The target is a GAF domain-containing protein from Paenibacillus.

Target sequence: MVMNGQEESGVEMRNRLQGLMHKTESDVVAVGRLDASTRKLHWVELCGHRNERTSAIRQKATQGLSGMALRAGRPMVTKEALGDAERFNLGEAVMLTESLSVAAAIPLKQGSQYNWIILLGRRSGVAYTPELLRIGQQWGEELAKELVM

Starting binder sequence: MSEISDETIDRILDEVVAAARRGELTPKRTFEIVFRNIDDPDYWVEYAMYAIELIFRLEDGSFRPLPAEELDSPEFRRRFAAALEAERAASR

Here is the predicted structure of the unmutated complex.
């Protein structure tokens, strides 16, 4: 499938995100892009979100689970449901606005740099298994081949 | 960069006090209140996190809100408004 133009990319991305949400048993999935000029993470597309303003969040690239993943160049995951203090100290904004109890942030490489994030989240508090993280990472690697936008 | 208006501060505190009086005030609820009332996507997280620090005490690993009567006081309003403005200025 060829992605060309913003409207076609959005529809195809949403369809792919719906599939990811099913395969990883997530309540919310999102793809974010690091804007190098502002150093903020922008959410390009989301599925499963309840709050329409969640897509407008701009998060510092160093902040939260996503920031940890971008810095480390590998997936970062909440290993168990976080308590209130731990969740707010983590500072992952989509987790806060969407009431997610656990999350996984999977960085995607474009060229030599990690400029994209896949965020997965659940409201139930059931942790992501290594198998589901691998599915998310493989999904992201396939998407990265198409991120020429 | 927009300034947080007195009207916005008043709306946030009205909702916070109402939730506190119903026994429903939590950090999550507070985040939602701030998020709904502040239209500043660059600073939503910072404002909400700072609001939680002002409204709650951390005791034994749990957040406990200040009493509703304290939250509904002019003194708290002044502290709250001043703190959010200082946080915005520090984050520039």
């Amino acid at each position: 499938m060829v992605m060309n133009g913003q409207e076609e990319s959005g529809v195809e991305m949403r369809n792919r995100l719906q599939g990811l949400m099913h395969k990883t048993e997530s309540d919310v999935v999102a793809v974010g892009r690091l804007d190098a000029s502002t150093r903020k993470l922008h959410w390009v597309e989301l599925c499963g979100h309840r709050n329409e303003r969640t897509s407008a969040i701009r998060q510092k690239a160093t902040q939260g689970l996503s920031g940890m993943a971008l810095r480390a160049g590998r997936p970062m995951v909440t290993k168990e449901a976080l308590g209130d203090a731990e969740r707010f100290n983590l500072g992952e904004a989509v987790m806060l606005t969407e009431s997610l109890s656990v999350a996984a942030a999977i960085p995607l490489k474009q060229g030599s740099q990690y400029n994209w994030i896949i965020l997965l989240g659940r409201r139930s508090g059931v942790a992501y298994t290594p198998e589901l993280l691998r599915i998310g990472q493989q999904w992201g690697e396939e998407l990265a081949k198409e991120l020429v936008m | 960069m927009s300034e947080i208006s007195d009207e916005t501060i008043d709306r946030i505190l009205d909702e916070v006090v109402a939730a506190a009086r119903r026994g429903e005030l939590t950090p999550k609820r507070t985040f939602e209140i701030v998020f709904r009332n502040i239209d500043d996507p660059d600073y939503w997280v910072e404002y909400a996190m700072y609001a939680i620090e002002l409204i709650f005490r951390l005791e034994d690993g749990s957040f406990r809100p200040l009493p509703a009567e304290e939250l509904d006081s002019p003194e708290f309003r002044r502290r709250f408004a001043a703190a959010l403005e200082a946080e915005r200025a520090a984050s520039r």

Every structure and outcome here is a computed prediction, untested in the laboratory.

## Variant 1

In the binder's second helix, K28 hydrogen-bonds to target S99 and R36 grazes target R53. What happens with K28S and R36E?

Result: The variant is superior by the score and becomes the current lead. S28 hydrogen-bonds to the backbone of target L96, E36 still grazes R53, and binder E46 gains packing against target K60. A short hydroxyl may suit that backbone, and glutamate may relieve repulsion from R53, but neither edit is tested alone.

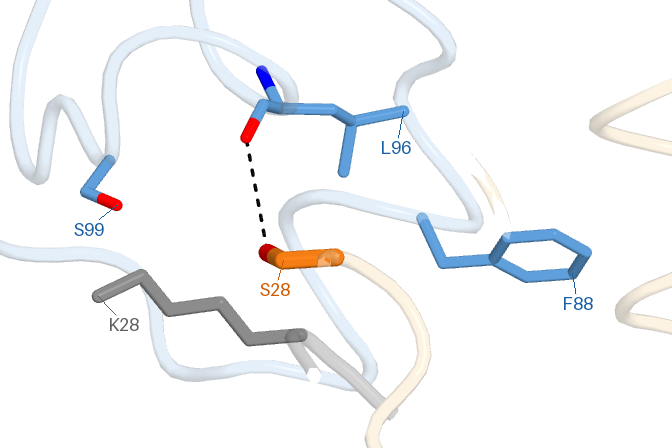
K28S near target F88, L96 and S99, with the old side chain gray, the new one orange and target residues blue. The close-ups each come from a single predicted structure, whose polar contacts are dashed; some don't hold up in repeat predictions, and the text doesn't count them.

## Variant 2

Binder E32, in helix 2, brushes target N51, while I52, in helix 3, packs against target F88. How do E32Y and I52L fare?

Result: Predicted affinity is essentially unchanged, so the lead stays. Y32 hydrogen-bonds to N51 and the backbone of target T97, also packing against T97, and L52 still meets F88. Either the added bonds are worth little or the edits offset each other.

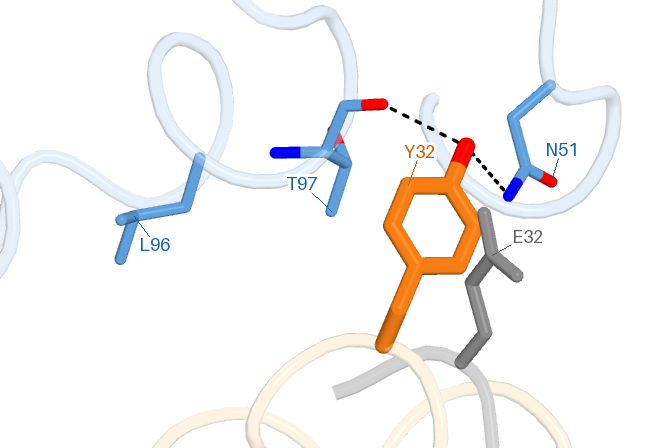
E32Y with target N51, L96 and T97.

## Variant 3

L58, in the binder loop after helix 3, lightly touches target A85. What does L58V do?

Result: The variant is level with the current lead and is not kept. The shorter valine has no lasting target contact, suggesting that the light touch matters little in this design.

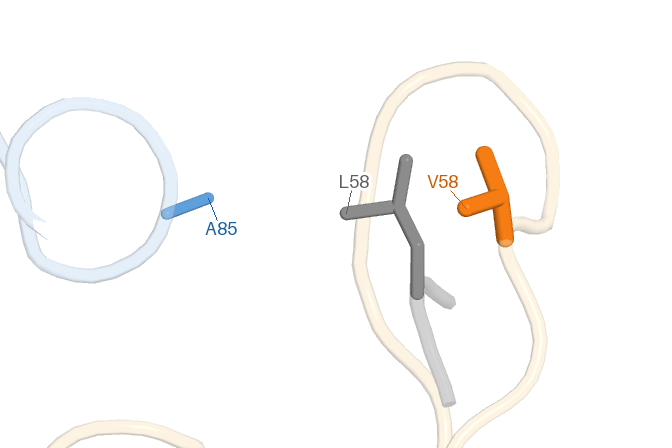
L58V beside target A85.

## Variant 4

Binder E32 skims target N51, and G61, in the same loop as L58, skims target A85. What follows from E32D with G61L?

Result: Predicted affinity decreases sharply, and the variant is dropped. No reliable binding arrangement emerges, so its contacts cannot be read. A branched, greasy side chain in place of glycine might disturb the loop, though the two edits cannot be separated here.

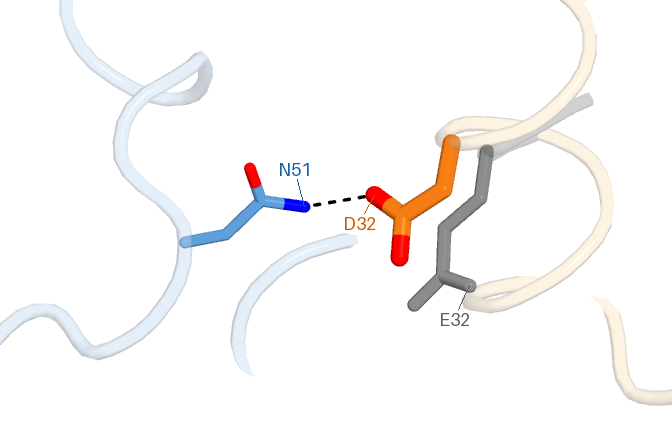
E32D beside target N51.

## Variant 5

In that binder loop, G61 grazes target A85 and F63 rests against target A85 and F88. What is the effect of G61D and F63A?

Result: The score is about the same, and the lead stands. D61 brushes target G83 through E86, and A63 only skims target D84 and A85. Binder L58 now packs against A85 and F88, perhaps covering for the missing ring. Position 61 can apparently do without glycine in this pairing.

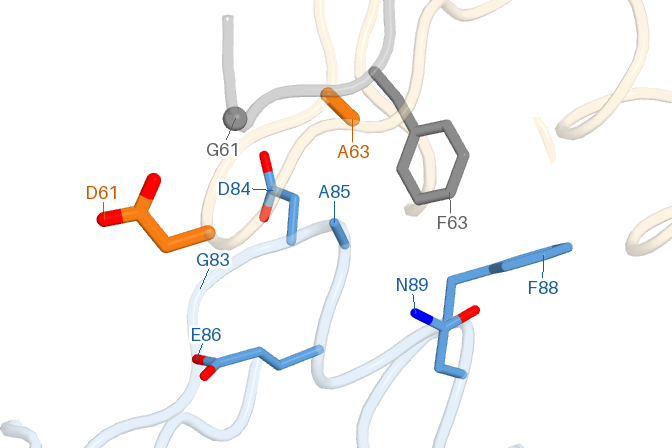
G61D and F63A with target G83 through E86, F88 and N89.

## Variant 6

Binder M49, in helix 3, lies against target F88, and F63 against both A85 and F88. How does M49Y with F63M compare?

Result: There is no clear shift in predicted affinity, and neither edit is kept. Y49 reaches target G91 and L96 as well as F88, while M63 preserves the phenylalanine's contacts. This patch seems to accept different large side chains without rewarding the wider coverage.

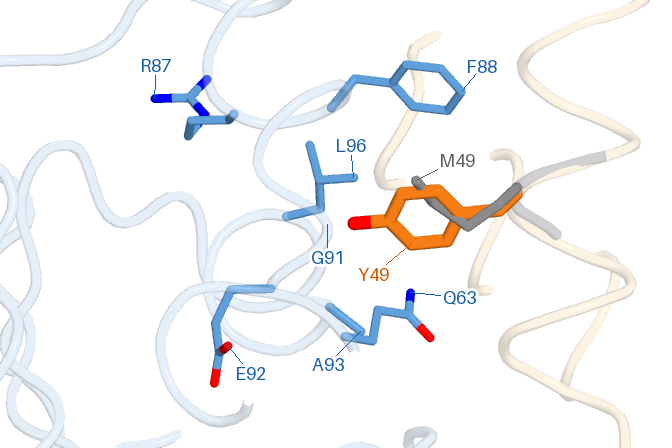
M49Y among target residues including F88, G91 and L96.

## Variant 7

Binder E32 has only a glancing contact with target N51, while F63 packs against target A85 and F88. What happens when E32D accompanies F63M?

Result: The variant ties with the current lead, which stays. Both new residues repeat the old contacts, with methionine apparently an adequate nonpolar substitute. The tolerance of E32D here points to G61L as the likelier problem in variant 4.

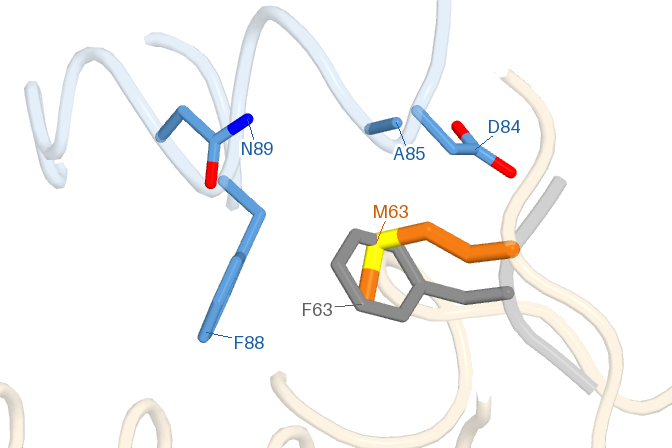
F63M with target D84, A85, F88 and N89.

## Variant 8

A48, in binder helix 3, makes no sustained contact with the target. What does A48G do?

Result: Predicted affinity increases, and A48G joins the current lead. G48 makes no contact either, but other residues shift. Binder S28 hydrogen-bonds to the target T97 backbone, and the binder F63 backbone to target D84. Binder D42 replaces E46 in a salt bridge with target K40, and E46 stops packing against target K60. Glycine usually weakens helices, but removing the methyl group may let this binder settle differently.

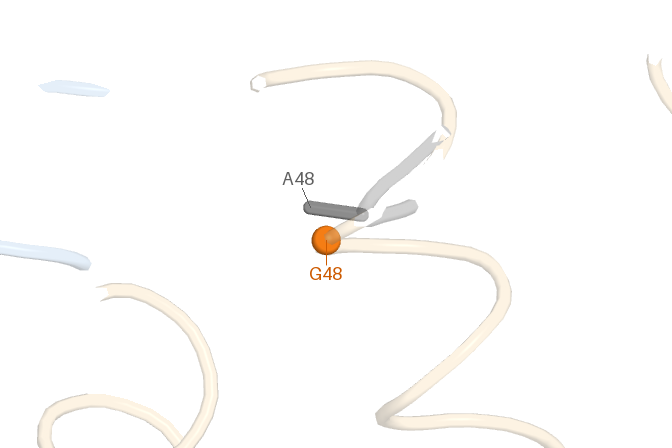
A48G, with no target residue close enough to draw.

## Variant 9

In the new lead, binder L58 packs against target A85. How does L58V fare in this setting?

Result: The variant is inferior by the score and is set aside. V58 only grazes A85. Unlike in variant 3, the leucine here has real packing to lose, which may explain the difference.

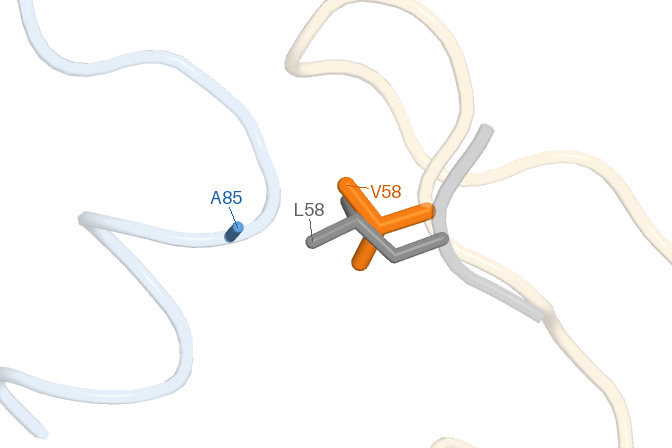
L58V next to target A85.

## Variant 10

At the start of binder helix 3, P41 packs against target R58, and D42 forms salt bridges with target K40 and R58. What comes of P41D and D42I?

Result: Predicted affinity decreases steeply, leaving the lead in place. The model finds no dependable way to seat this binder. Isoleucine cannot pair with positive charges, and proline may help start the helix, so either loss could be responsible. Moving the acid to position 41 does not appear to compensate.

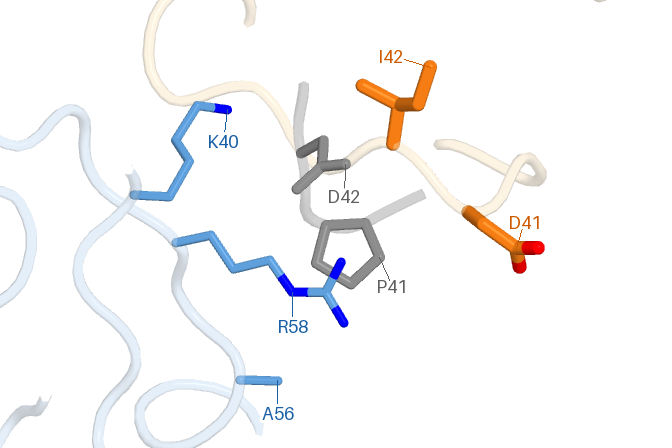
P41D and D42I, overlaid on the earlier design's pose, with target K40, A56 and R58.

## Variant 11

Neither binder I38, in the loop between helices 2 and 3, nor F76, in helix 4, holds a target contact in the current lead. What do I38V and F76L bring?

Result: By the score this variant is superior, and both edits carry forward. Neither smaller side chain engages the target. Elsewhere, binder P27 gains packing against target D84 and binder F31 against target A93, while the F63 backbone bond to D84 disappears. Repacking within the binder may shift helix 2, though neither edit can be credited individually.

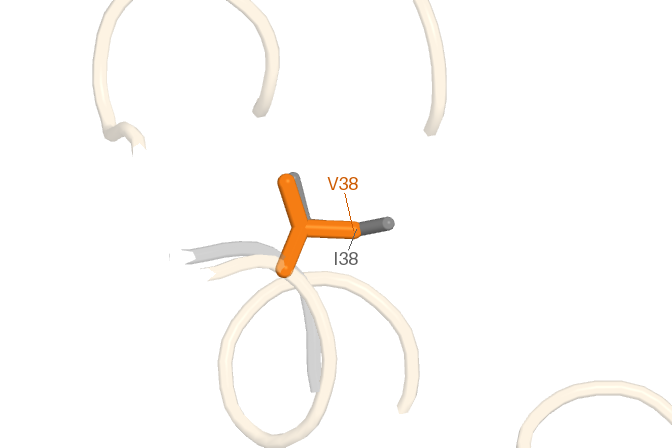
I38V, with no target residue near enough to show.

## Variant 12

Binder loop residues L58 and S62 have no persistent target contacts in this lead. What is the outcome of L58V with S62P?

Result: The variant is far inferior by the score and is discarded. The new residues also stay off the target, while binder F31 loses its packing against target A93, and binder E36 against target R53. A reshaped loop may disturb the fit at a distance.

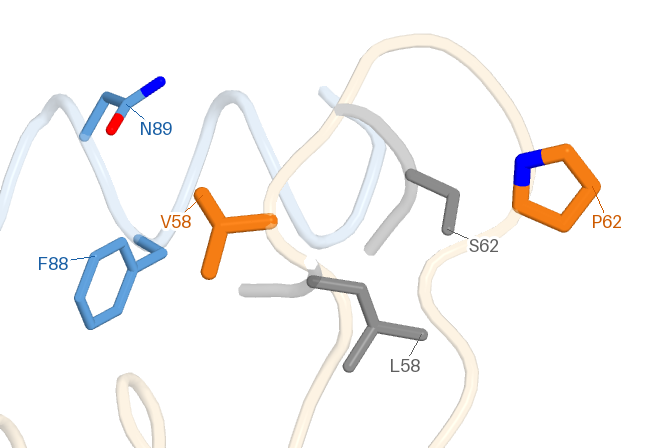
L58V and S62P near target F88 and N89, with the old binder overlaid on the new pose.

## Variant 13

Binder S62 has no regular partner on the target. What does S62P do alone?

Result: Predicted affinity decreases, and serine stays. P62 brushes target D84. Binder F35 gains contacts with target N51 and R53, and F63 regains its backbone bond to D84. However, three binder-to-target packing contacts vanish: P27 with D84, F31 with A93 and E36 with R53. Proline's rigid backbone may favor a less suitable seating.

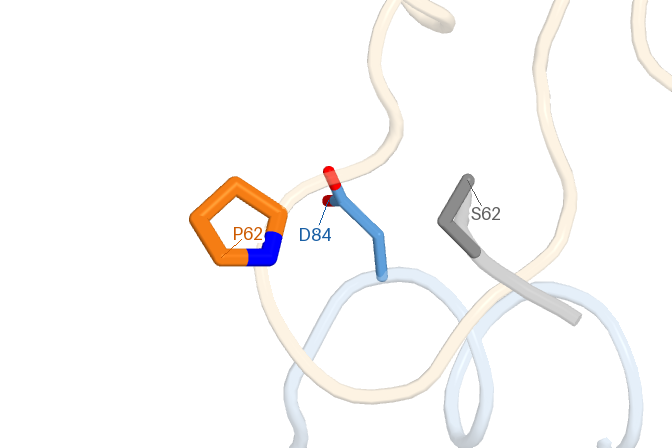
S62P beside target D84, with the old binder laid onto the new pose.

## Variant 14

Binder L58 lacks a stable target contact in the current lead. How does L58V alone fare here?

Result: A large decrease in predicted affinity rules it out. V58 packs against target A85, yet the same three helix 2 contacts are lost as in variant 13. Since this edit was neutral in variant 3, the leucine's value seems to depend on the surrounding binder, perhaps through internal packing.

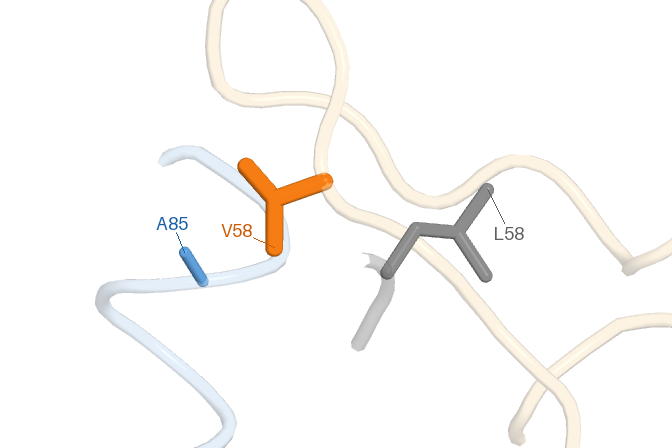
L58V and target A85, with the old binder superposed on the new pose.

## Variant 15

N37, at the end of binder helix 2, does not engage the target. What happens with N37H?

Result: The variant proves inferior by the score and is not adopted. H37 makes no lasting contact. Binder E36 gains a salt bridge with target R53, but the same three packing contacts disappear. The contacts do not reveal why histidine causes this shift.

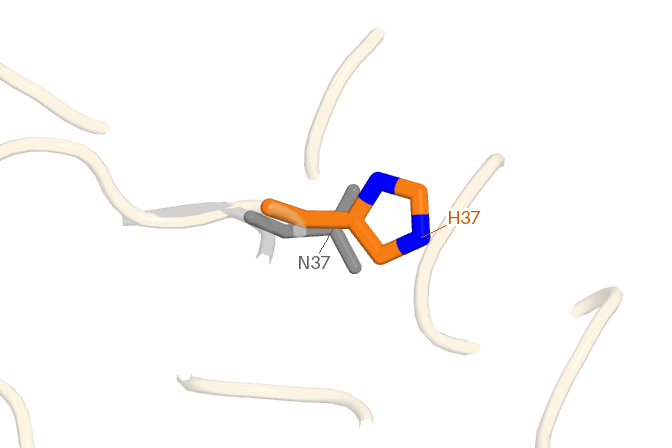
N37H, with no target residue within drawing range.

## Variant 16

Binder F56, in helix 3, and nearby L58 both lack consistent target contacts. What do F56Y and L58V do together?

Result: Predicted affinity decreases greatly, so the lead holds. Y56 stays off the target, and V58 packs against target A85. The contacts do not explain the drop, but L58V alone costs a similar amount, so F56Y need not be to blame.

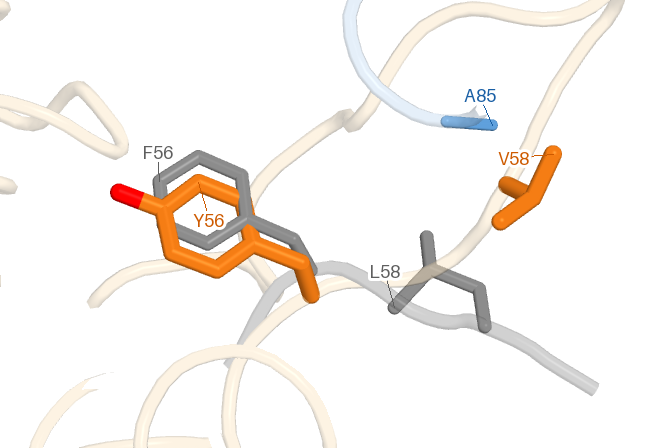
F56Y and L58V near target A85, with the old binder laid onto the new pose.

## Variant 17

Like L58, T30 in binder helix 2 has no sustained target contact. How does T30V with L58V compare?

Result: This pair is much inferior by the score and is rejected. V30 gains no contact, V58 meets target A85, and binder F31 and E36 lose their packing against target A93 and R53, respectively. L58V could again account for the loss.

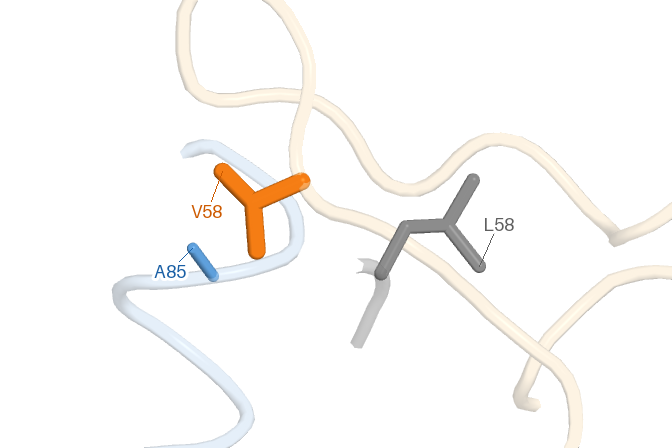
L58V by target A85, with the old binder overlaid on the new pose.

## Variant 18

Binder I52 packs against target F88. What is the effect of I52L by itself?

Result: Predicted affinity decreases, and isoleucine is retained. L52 still meets F88 and binder L58 gains packing against target A85, but the P27, F31 and E36 contacts lost in variant 13 go again. Side-chain branching may affect how the binder sits. In variant 2, E32Y or the different background may have masked this cost.

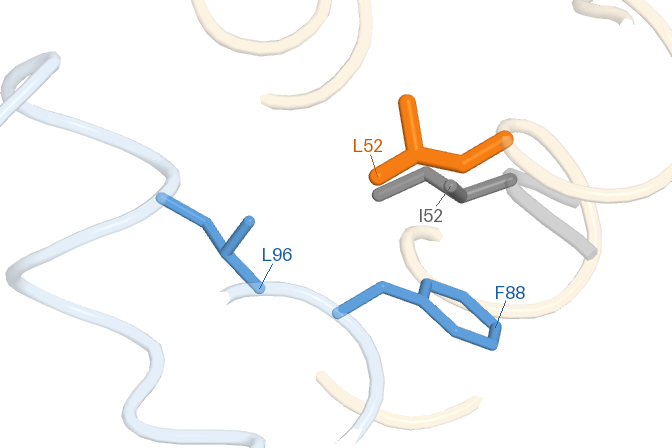
I52L with target F88 and L96.

## What the target wants

The best design is variant 11, carrying K28S, R36E, I38V, A48G and F76L. It is far superior to the start by the score, and its interface is predicted with confidence.

Final binder sequence: MSEISDETIDRILDEVVAAARRGELTPSRTFEIVFENVDDPDYWVEYGMYAIELIFRLEDGSFRPLPAEELDSPELRRRFAAALEAERAASR

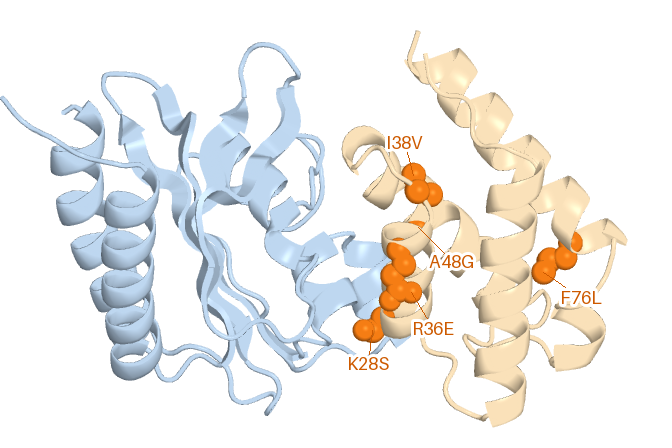
The whole final complex, with the target pale blue, the binder pale orange and side chains that differ from the start as orange spheres.

The predictions favor nonpolar cover for target F88, supplied by binder M49, I52 and F63 and flanked by E53 and R57, the latter also hydrogen-bonding to target N89. Position 52 does best as isoleucine, while 49 and 63 appear more tolerant. Aromatic binder residues cover the adjoining surface: F31 lies against target A93, L96 and T97, and F35 and W44 against target R53 and I57. Binder V45 also meets A93, and P27 meets target D84.

The target's basic residues are matched by acids in the favored design: binder D42 pairs with R58, E46 pairs with K60, and E36 packs against R53. A small hydroxyl at binder position 28 bonds to the target T97 backbone.

Away from the interface, the predictions favor glycine at binder position 48 and the pairing of V38 with L76. In this design they disfavor L58V, S62P, N37H and I52L, and earlier leads fare very poorly with P41D plus D42I or E32D plus G61L. Extra contacts alone do not reliably raise predicted affinity, and edits that loosen the packing of helix 2 are best avoided.